# Side-chain changes at a nanobody–endopeptidase interface

A site built largely of loops poses a chemical problem: its exposed backbone groups and polar side chains are well served by water, and a binder must replace the water it displaces. The site studied here, on a G1 family glutamic endopeptidase from the Terrabacteria group, mixed such loops with a few strand residues. All structures and binding outcomes were model predictions, and experiments might disagree.

Target sequence: MTSTGTPFTSITGTWKVPAVSPTKTATYSSNWIGIDGFNNSSLIQTGTESDYYSRSAHYAVWWEILPAAETPITTMTVHPGDVMTASITRGVNSVWTITIADASTGQSSTTTHTYTGPLTSAEWIEEAPTIGGRVATLAHYGSATFDPGTANGITPGFTAADSGAMVQKGIQVSTPSVPDVEADGFNVAYGSTAPSAP

Starting nanobody (VHH): QVQLVESGGGLVQPGGRLRLSCAASGFTIRIAAMQWYRQSPGTERELVAAIAMRSGPPDYGDSVKGRFTISRDNAKTTVYLEMNSLKPEDTATYYCSAETFLEQYWGRGTQVTVSS

Co-folded model of the target and the binder:
């Protein structure tokens, strides 16, 4: 979602780590929340990966502030089905706090970093990441739920105009639901069929 | 609408260098990555270099590692290919591509010819 005059100074999100199905070739997926990056080159984000390669599923937790590469959070071990909560919040002097917690294991990570950006967009994303300079083949994640979320401490007010699908090789491989009644949550499903709202 | 415009191709002697540019315009959704591919007549298109527009190391085809360098200028939505130590086998049409989460887009290509 994009700003209409008030900058985004915080975002929260809640999602369940999807389980990925075996694939013949390596496939990748990411669930994350972030500020900026929609129409500019700044981005502060944190999330999880659900990947399939080397004949097994692989899961990880990370944060990233562009232009630096992502930083793995190796003190956390996440599993499919874990419920993640995350927040990214501006403090004083352009010092931001990134918190991501695994409610299923009780593990969490909190870090602080200087970040300066235009603060013009906030996003809740299920995507194929870019690896080796190419968009990776999306992992078969089944479905993912982002619910609930906030922007600037209040309901983000999701509309259909805020949503986007993913298409690979002419086939729609990721399809969002309409927003839920509270307009603070949505589902996204692998494939071309929109799932029900949460 | 969407355009990818390559430039910088030409004729060069073995051991020479060229710099290719690809300017992207008309995109209404974010470009996640851009790449250079090449193709000689009678062959399949092969990856030369690839770069993410946000973060991550570039990747290169085996035959060009150490000789070619891809870089980006996000303010201009442009990628570059610095081609050094050129060999006759580098002769090909070089194509720029851009990936979004919806499609992969292709430029019209620029010819690079390496010959005595």
């Amino acid at each position: 979602m994009t700003s209409t005059g008030t900058p985004f100074t915080s975002i929260t999100g809640t999602w369940k780590v999807p389980a990925v199905s075996p694939t013949k070739t390596a496939t990748y997926s990411s669930n994350w929340i972030g500020i900026d990056g929609f129409n500019n080159s700044s981005l502060i984000q944190t999330g999880t990966e659900s990947d399939y390669y080397s004949r097994s599923a692989h899961y990880a937790v990370w944060w990233e502030i562009l232009p630096a590469a992502e930083t793995p959070i190796t003190t956390m071990t996440v599993h499919p089905g874990d419920v993640m909560t995350a927040s990214i919040t501006r403090g004083v002097n352009s010092v931001w706090t990134i918190t991501i917690a695994d409610a299923s294991t009780g593990q969490s990570s909190t870090t602080t970093h200087t970040y300066t950006g235009p603060l013009t967009s906030a996003e809740w994303i299920e995507e194929a990441p870019t690896i080796g300079g190419r968009v990776a083949t999306l992992a078969h994640y089944g479905s993912a739920t982002f619910d609930p979320g906030t922007a600037n401490g209040i309901t983000p007010g999701f509309t259909a105009a805020d949503s986007g699908a993913m298409v690979q090789k002419g086939i729609q491989v990721s399809t969002p639901s309409v927003p839920d009644v509270e307009a603070d949550g949505f589902n996204v499903a692998y494939g071309s069929t929109a799932p029900s709202a949460p | 609408q969407v355009q990818l415009v390559e430039s910088g191709g030409g004729l060069v002697q073995p051991g020479g260098r060229l710099r290719l540019s690809c300017a992207a315009s008309g995109f209404t959704i974010r470009i996640a990555a851009m790449q250079w591919y090449r193709q000689s007549p009678g062959t399949e298109r092969e990856l030369v270099a690839a770069i993410a527009m946000r973060s991550g190391p570039p990747d290169y085809g085996d035959s060009v590692k150490g000789r070619f360098t891809i870089s980006r200028d996000n303010a201009k939505t442009t990628v570059y290919l610095e081609m050094n130590s050129l060999k006759p086998e580098d002769t090909a049409t070089y194509y720029c591509s851009a990936e979004t989460f919806l499609e992969q887009y292709w430029g019209r290509g620029t010819q690079v010819t390496v010959s005595s």

Residues were numbered sequentially along each chain, without an antibody numbering scheme. Each trial changed the working design, the best nanobody so far. Residues belong to the binder unless marked as the target's.

## The CDRs along the target loops

Trial 1 combined A32->N, E99->L and L102->F. A32 had grazed target T130 and V135, E99 had packed on target V135 and hydrogen-bonded to its backbone, and L102 had rested on target V167. The changes presumably made the binder far inferior to the working design. No reliable pose emerged. Leucine cannot reproduce glutamate's hydrogen bond, which may have contributed.

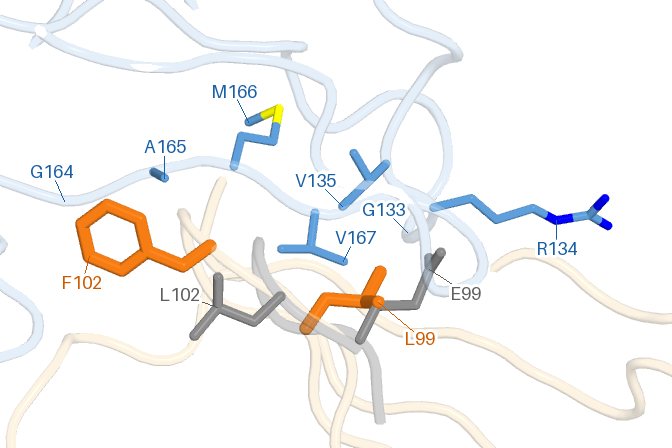
L102->F and E99->L, with old side chains gray, new ones orange and target residues, including V135 and V167, blue. In every panel, a dashed line is a polar contact in that particular model; the text follows the consensus of the predictions, so the two can differ.

Trial 2 made P57->T alone, at a CDR2 proline that had only brushed target G132 and G133. The predicted verdict was severe impairment, with no dependable placement of the binder. Such faint contacts did not explain the loss; the proline ring may have restrained the loop's shape.

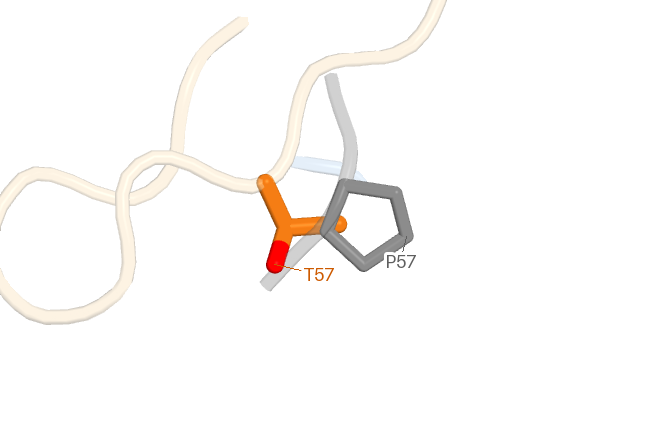
P57->T, with no target residue near enough to draw.

Trial 3 introduced Q35->R, R54->D and S55->N. Q35 had hydrogen-bonded to the target G133 backbone and lain against target R134. R54 had bonded to the target G37 backbone and packed on target G37, L43 and L66, while S55 had bonded to target E64. Against the working design, the variant likely lost heavily on binding, and its pose was unresolved. Repulsion was plausible, since arginine arrived near target R134 and aspartate near target E64.

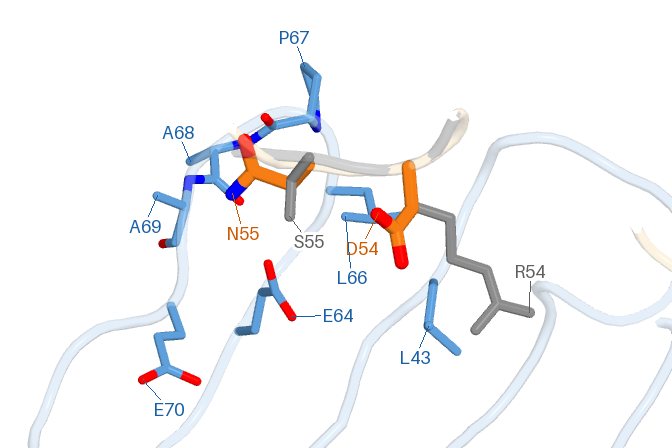
R54->D and S55->N beside target L43, E64, L66 and P67.

Trial 4 made D59->T, E99->I and L102->F, replacing residues that had contacted target G132, V135 and V167, respectively. The set was likely very detrimental to binding, and no credible complex was obtained. It shared both F102 and the loss of E99 with trial 1, so their effects could not be separated.

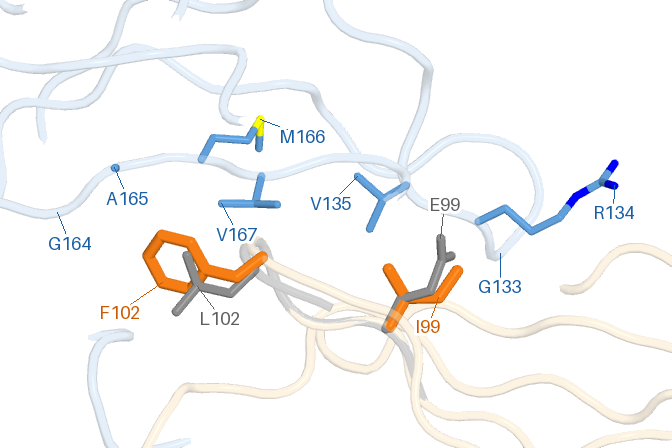
L102->F and E99->I near target V135 and V167.

Trial 5 combined A32->Y, E99->F and F101->V. A32 and E99 had flanked target V135, and F101 had packed on target E127, V135 and M166 while pairing backbones with target V167. The model forecast much looser binding and could not settle on a pose. Two new rings may have crowded target V135 while valine left space unfilled.

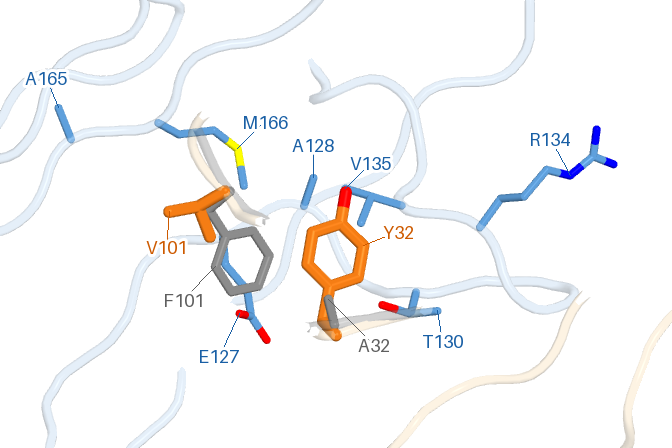
F101->V and A32->Y among target E127, T130, V135 and M166.

## The target strands and their neighbors

Trial 6 made A32->R, F101->I and L102->F, replacing the alanine that skimmed target T130 and V135, the ring on target E127, V135 and M166, and the leucine on target V167. The result was presumably a binder superior to the working design, and all three changes were carried forward.

R32 formed a salt bridge with target E127 and a hydrogen bond to the target A128 backbone. I101 packed on target I125, while F102 lay against target F38 and G164 and took over the backbone pairing with target V167. In CDR1, I29 reached target F38, and R30 replaced R54 on target G37. The interface seemed to have resettled, matching charge to charge and nonpolar side chains to nonpolar surface, though no single change could be credited.

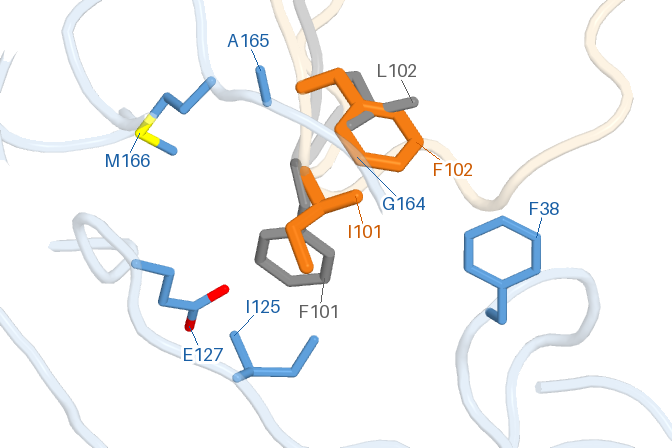
F101->I and L102->F with target F38, I125, E127 and G164.

Trial 7 introduced S55->A, I101->L and F102->V. S55 had hydrogen-bonded to the target P67 backbone through both side chain and main chain, I101 had covered target I125, and F102 had engaged target F38, G164 and V167. The computed verdict was marked impairment. A55 kept only the main-chain bond and packed on target A68, L101 contacted target I125 and E127, and V102 merely grazed target A165 and V167. Losing the ring's packing and the backbone pairing at 102 was a likely cause.

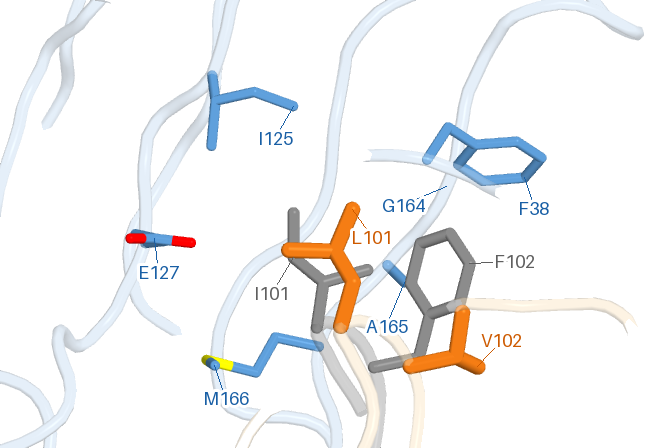
F102->V and I101->L near target F38, I125 and E127.

## CDR2 and CDR3 around the target's glycine loop

Trial 8 repeated P57->T in the new background, where the proline had no persistent target contact. It likely lost to the working design by a wide margin, and no trustworthy pose was found. This second result supported a conformational role for the proline.

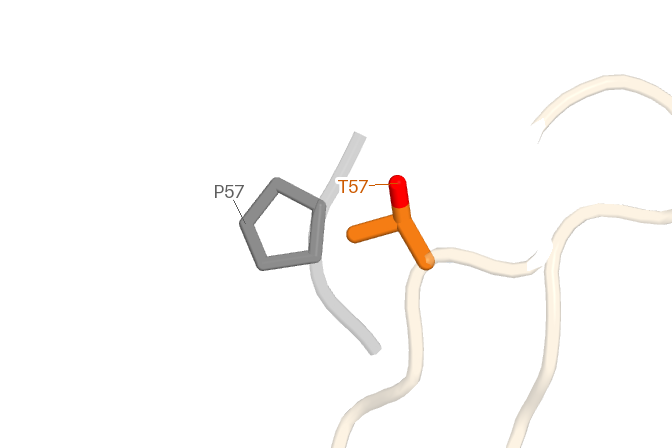
P57->T, with no target residue within drawing distance.

Trial 9 combined A50->I, E99->G and T100->E. A50 had packed on target G133 and R134, E99 had held target V135, and T100 had only brushed that valine. The combination was likely highly detrimental to binding and left the pose uncertain. Isoleucine may have been too bulky, and glycine removed the side chain that bonded to target V135.

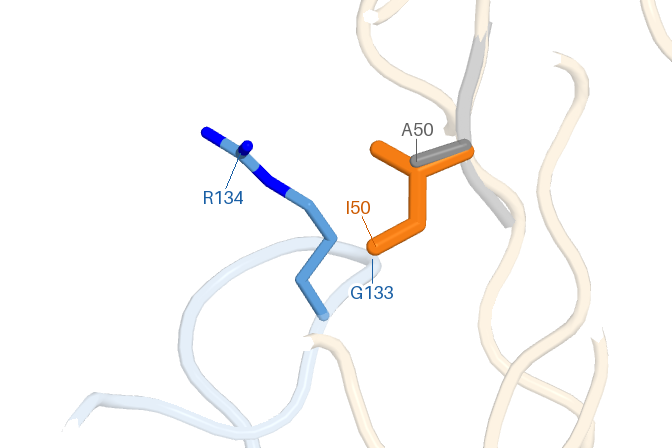
A50->I against target G133 and R134.

Trial 10 made T28->L, A50->T and A52->S. T28 had lightly touched target N39, A50 had sat on target G133 and R134, and A52 had skimmed target T130, G132 and G133. Far looser binding was predicted, without a convincing complex. Enlarging both alanines may have prevented close approach to the target's glycines.

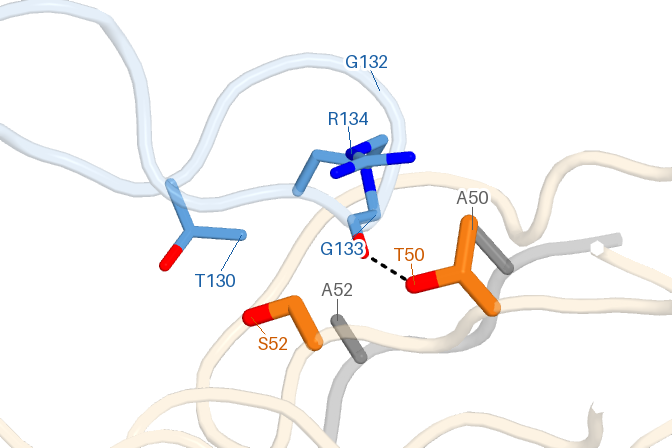
A50->T and A52->S beside target T130, G132, G133 and R134.

Trial 11 tested A50->H alone, at the same contact with target G133 and R134. It presumably made the binder much inferior to the working design, and no reliable pose was obtained. All three larger residues tried here had accompanied large predicted losses, suggesting room for little more than a methyl group.

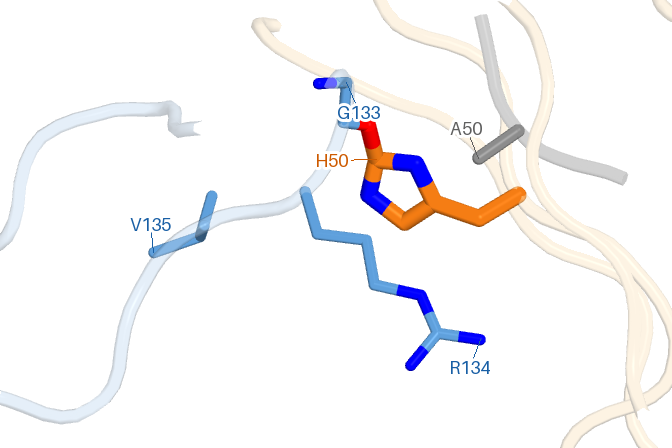
A50->H with target G133, R134 and V135.

Trial 12 made T100->W, at a residue with only a glancing contact on target V135. The predicted verdict was severe impairment, with the binder's position undetermined. The old contact did not explain this, although the large indole may have distorted CDR3.

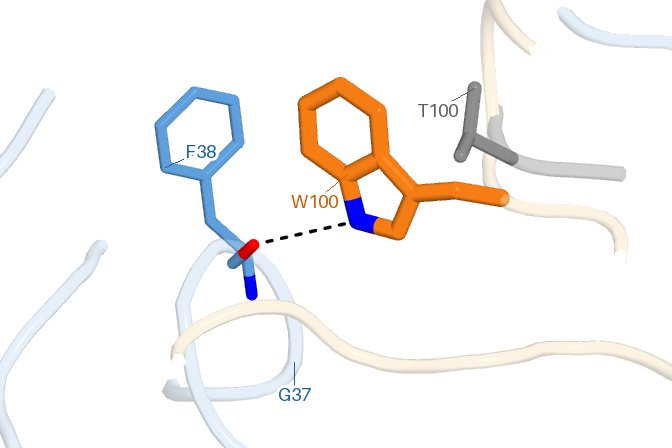
T100->W near target G37 and F38.

## CDR1 and the surrounding contacts

Trial 13 made R30->N. R30 had packed on target G37, hydrogen-bonded to its backbone and paired main chains with target F38. The change likely tied with the working design on binding and was not retained. N30 kept both bonds, added one to the target N40 backbone and packed along target F38, N39 and N40. Losses elsewhere, including the R32 bond to target A128 and the R54 salt bridge with target E64, may have offset these gains.

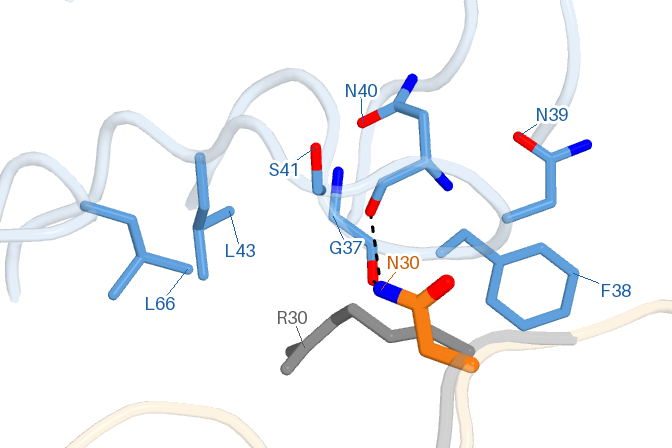
R30->N along target G37, F38, N39 and N40.

Trial 14 combined R30->S, R32->K and F102->Y. R30 had bonded to target G37 and F38, R32 to target E127 and A128, and F102 had engaged target F38, G164 and V167. These changes were likely very detrimental to binding, and no dependable pose resulted. Lysine kept the charge but may have lacked the guanidinium geometry to reach both partners; the other changes could equally have contributed.

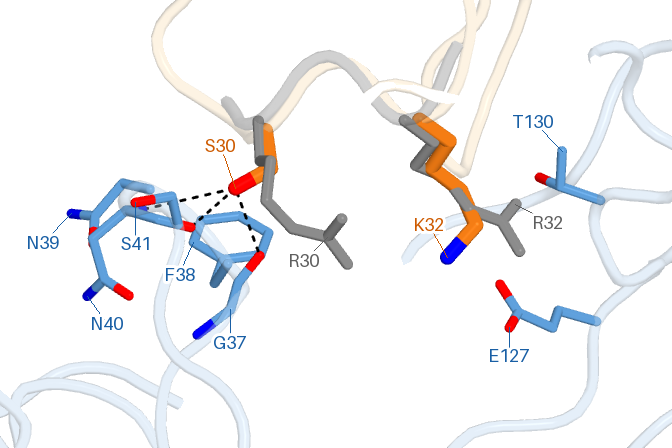
R30->S and R32->K with target G37, F38 and E127.

Trial 15 introduced T28->N, Q35->S and F102->L. T28 had grazed target N39, Q35 had contacted target G133 and R134, and F102 had packed on target F38 and G164. Looser binding was predicted, though the drop was smaller than the earlier ones. N28 remained peripheral and S35 made no lasting contact. L102 lost target F38 but kept target G164 and the backbone pairing with target V167. New hydrogen bonds from Y37 to target R134 and I51 to target G133 apparently did not compensate.

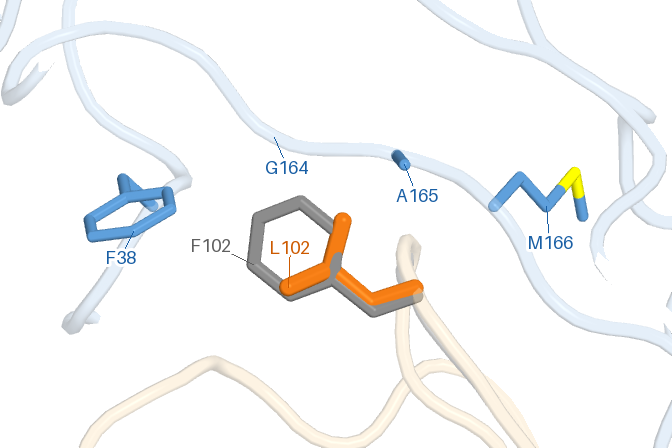
F102->L beside target F38, G164, A165 and M166.

Trial 16 made Q35->Y alone, replacing the glutamine that had bonded to the target G133 backbone and packed on target R134. This presumably gave a binder superior to the working design, and it was adopted. Y35 packed on target R134 and hydrogen-bonded to the target V135 backbone, a bond that E99 gave up. I51 and A52 gained backbone bonds with target G133. Tyrosine probably suited the site by offering arginine a flat surface while its hydroxyl reached the main chain.

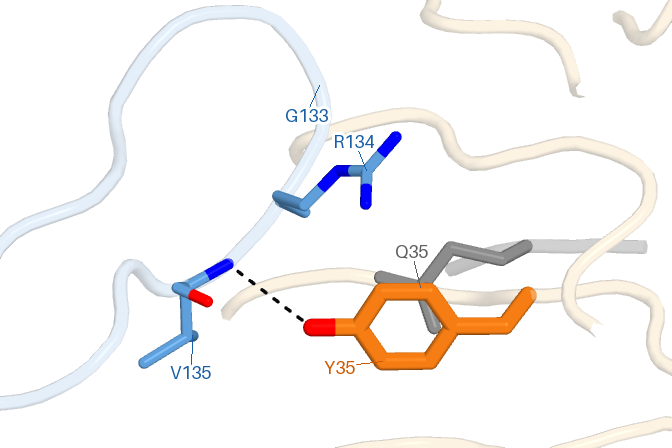
Q35->Y with target G133, R134 and V135.

Trial 17 combined A33->S, R54->A and Q104->E. A33 had skimmed target G133, R134 and V135. R54 had formed a salt bridge with target E64, packed on target L66 and bonded to the target T130 backbone, whereas Q104 had no regular contact. The predicted verdict was improvement, and all three were kept. S33 and P57 each gained a hydrogen bond to the target G133 backbone, A54 only brushed target L66 and P67, and E104 still made no steady contact. A tighter hold on the glycine loop may have outweighed the lost arginine contacts, but the changes were not tested separately.

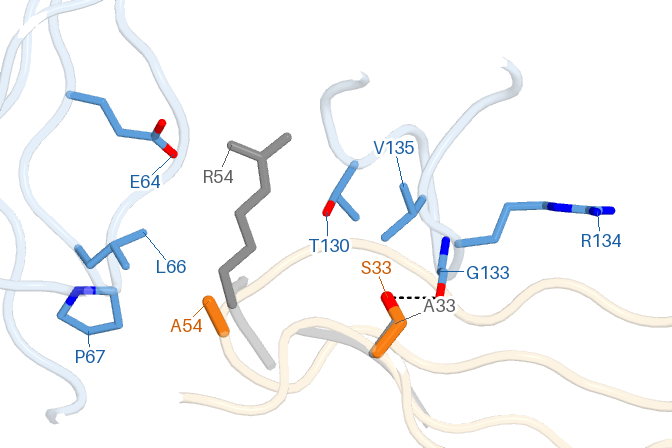
R54->A and A33->S near target E64, L66, T130 and G133.

Trial 18 made R32->I, S55->T and F102->W. R32 had engaged target E127, A128 and V135, S55 had bonded to the target P67 backbone, and F102 had contacted target F38, G164 and V167. The variant likely lost badly to the working design on binding. W102 preserved the ring's contacts and added target A165, but I32 kept only target V135 and T55 lost its hydrogen bond. P57 and D59 also released target G133. The missing polar contacts probably outweighed the extra packing.

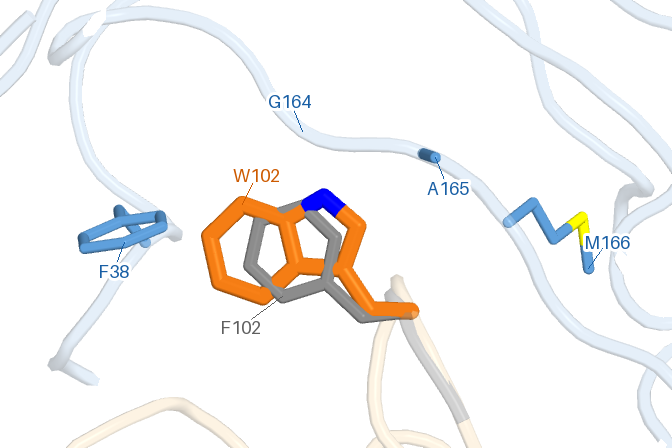
F102->W against target F38, G164, A165 and M166.

## The interface as a whole

The best design came from trial 17 and carried A32->R, A33->S, Q35->Y, R54->A, F101->I, L102->F and Q104->E. It was predicted to bind far better than the starting nanobody, with a confidently modelled interface.

Final sequence: QVQLVESGGGLVQPGGRLRLSCAASGFTIRIRSMYWYRQSPGTERELVAAIAMASGPPDYGDSVKGRFTISRDNAKTTVYLEMNSLKPEDTATYYCSAETIFEEYWGRGTQVTVSS

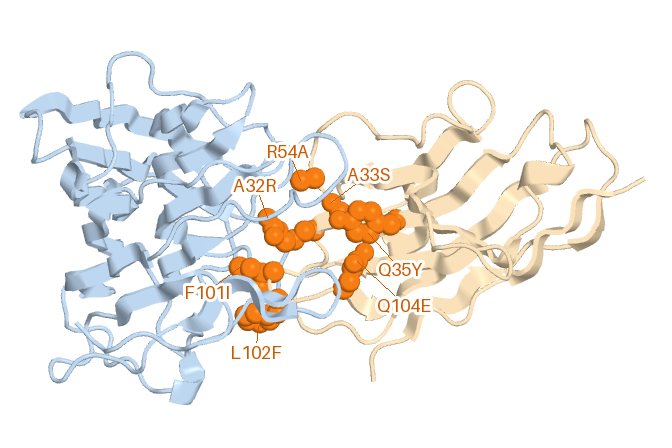
The final complex, with the target pale blue, the binder pale orange and side chains differing from the start as orange spheres.

The predictions favored a binder that hydrogen-bonded extensively to exposed target backbone. Target G133 was the hub, met by S33, D59 and the main chains of residues 51, 52 and 57, while S55 bonded to target P67. Around it, the preferred side chains were arginine at 32 for target E127, tyrosine at 35 for target R134 and V135, isoleucine at 101 for target I125, and phenylalanine at 102 for target F38, with its backbone paired to target V167. Position 30 accepted arginine or asparagine, and the best design needed no salt bridge from position 54.

The predictions disfavored enlarging A50, replacing P57 with threonine and placing tryptophan at 100, each shown by a single change. Removing R32 or E99, or shrinking F102, also appeared best avoided, although that evidence came only from combined changes.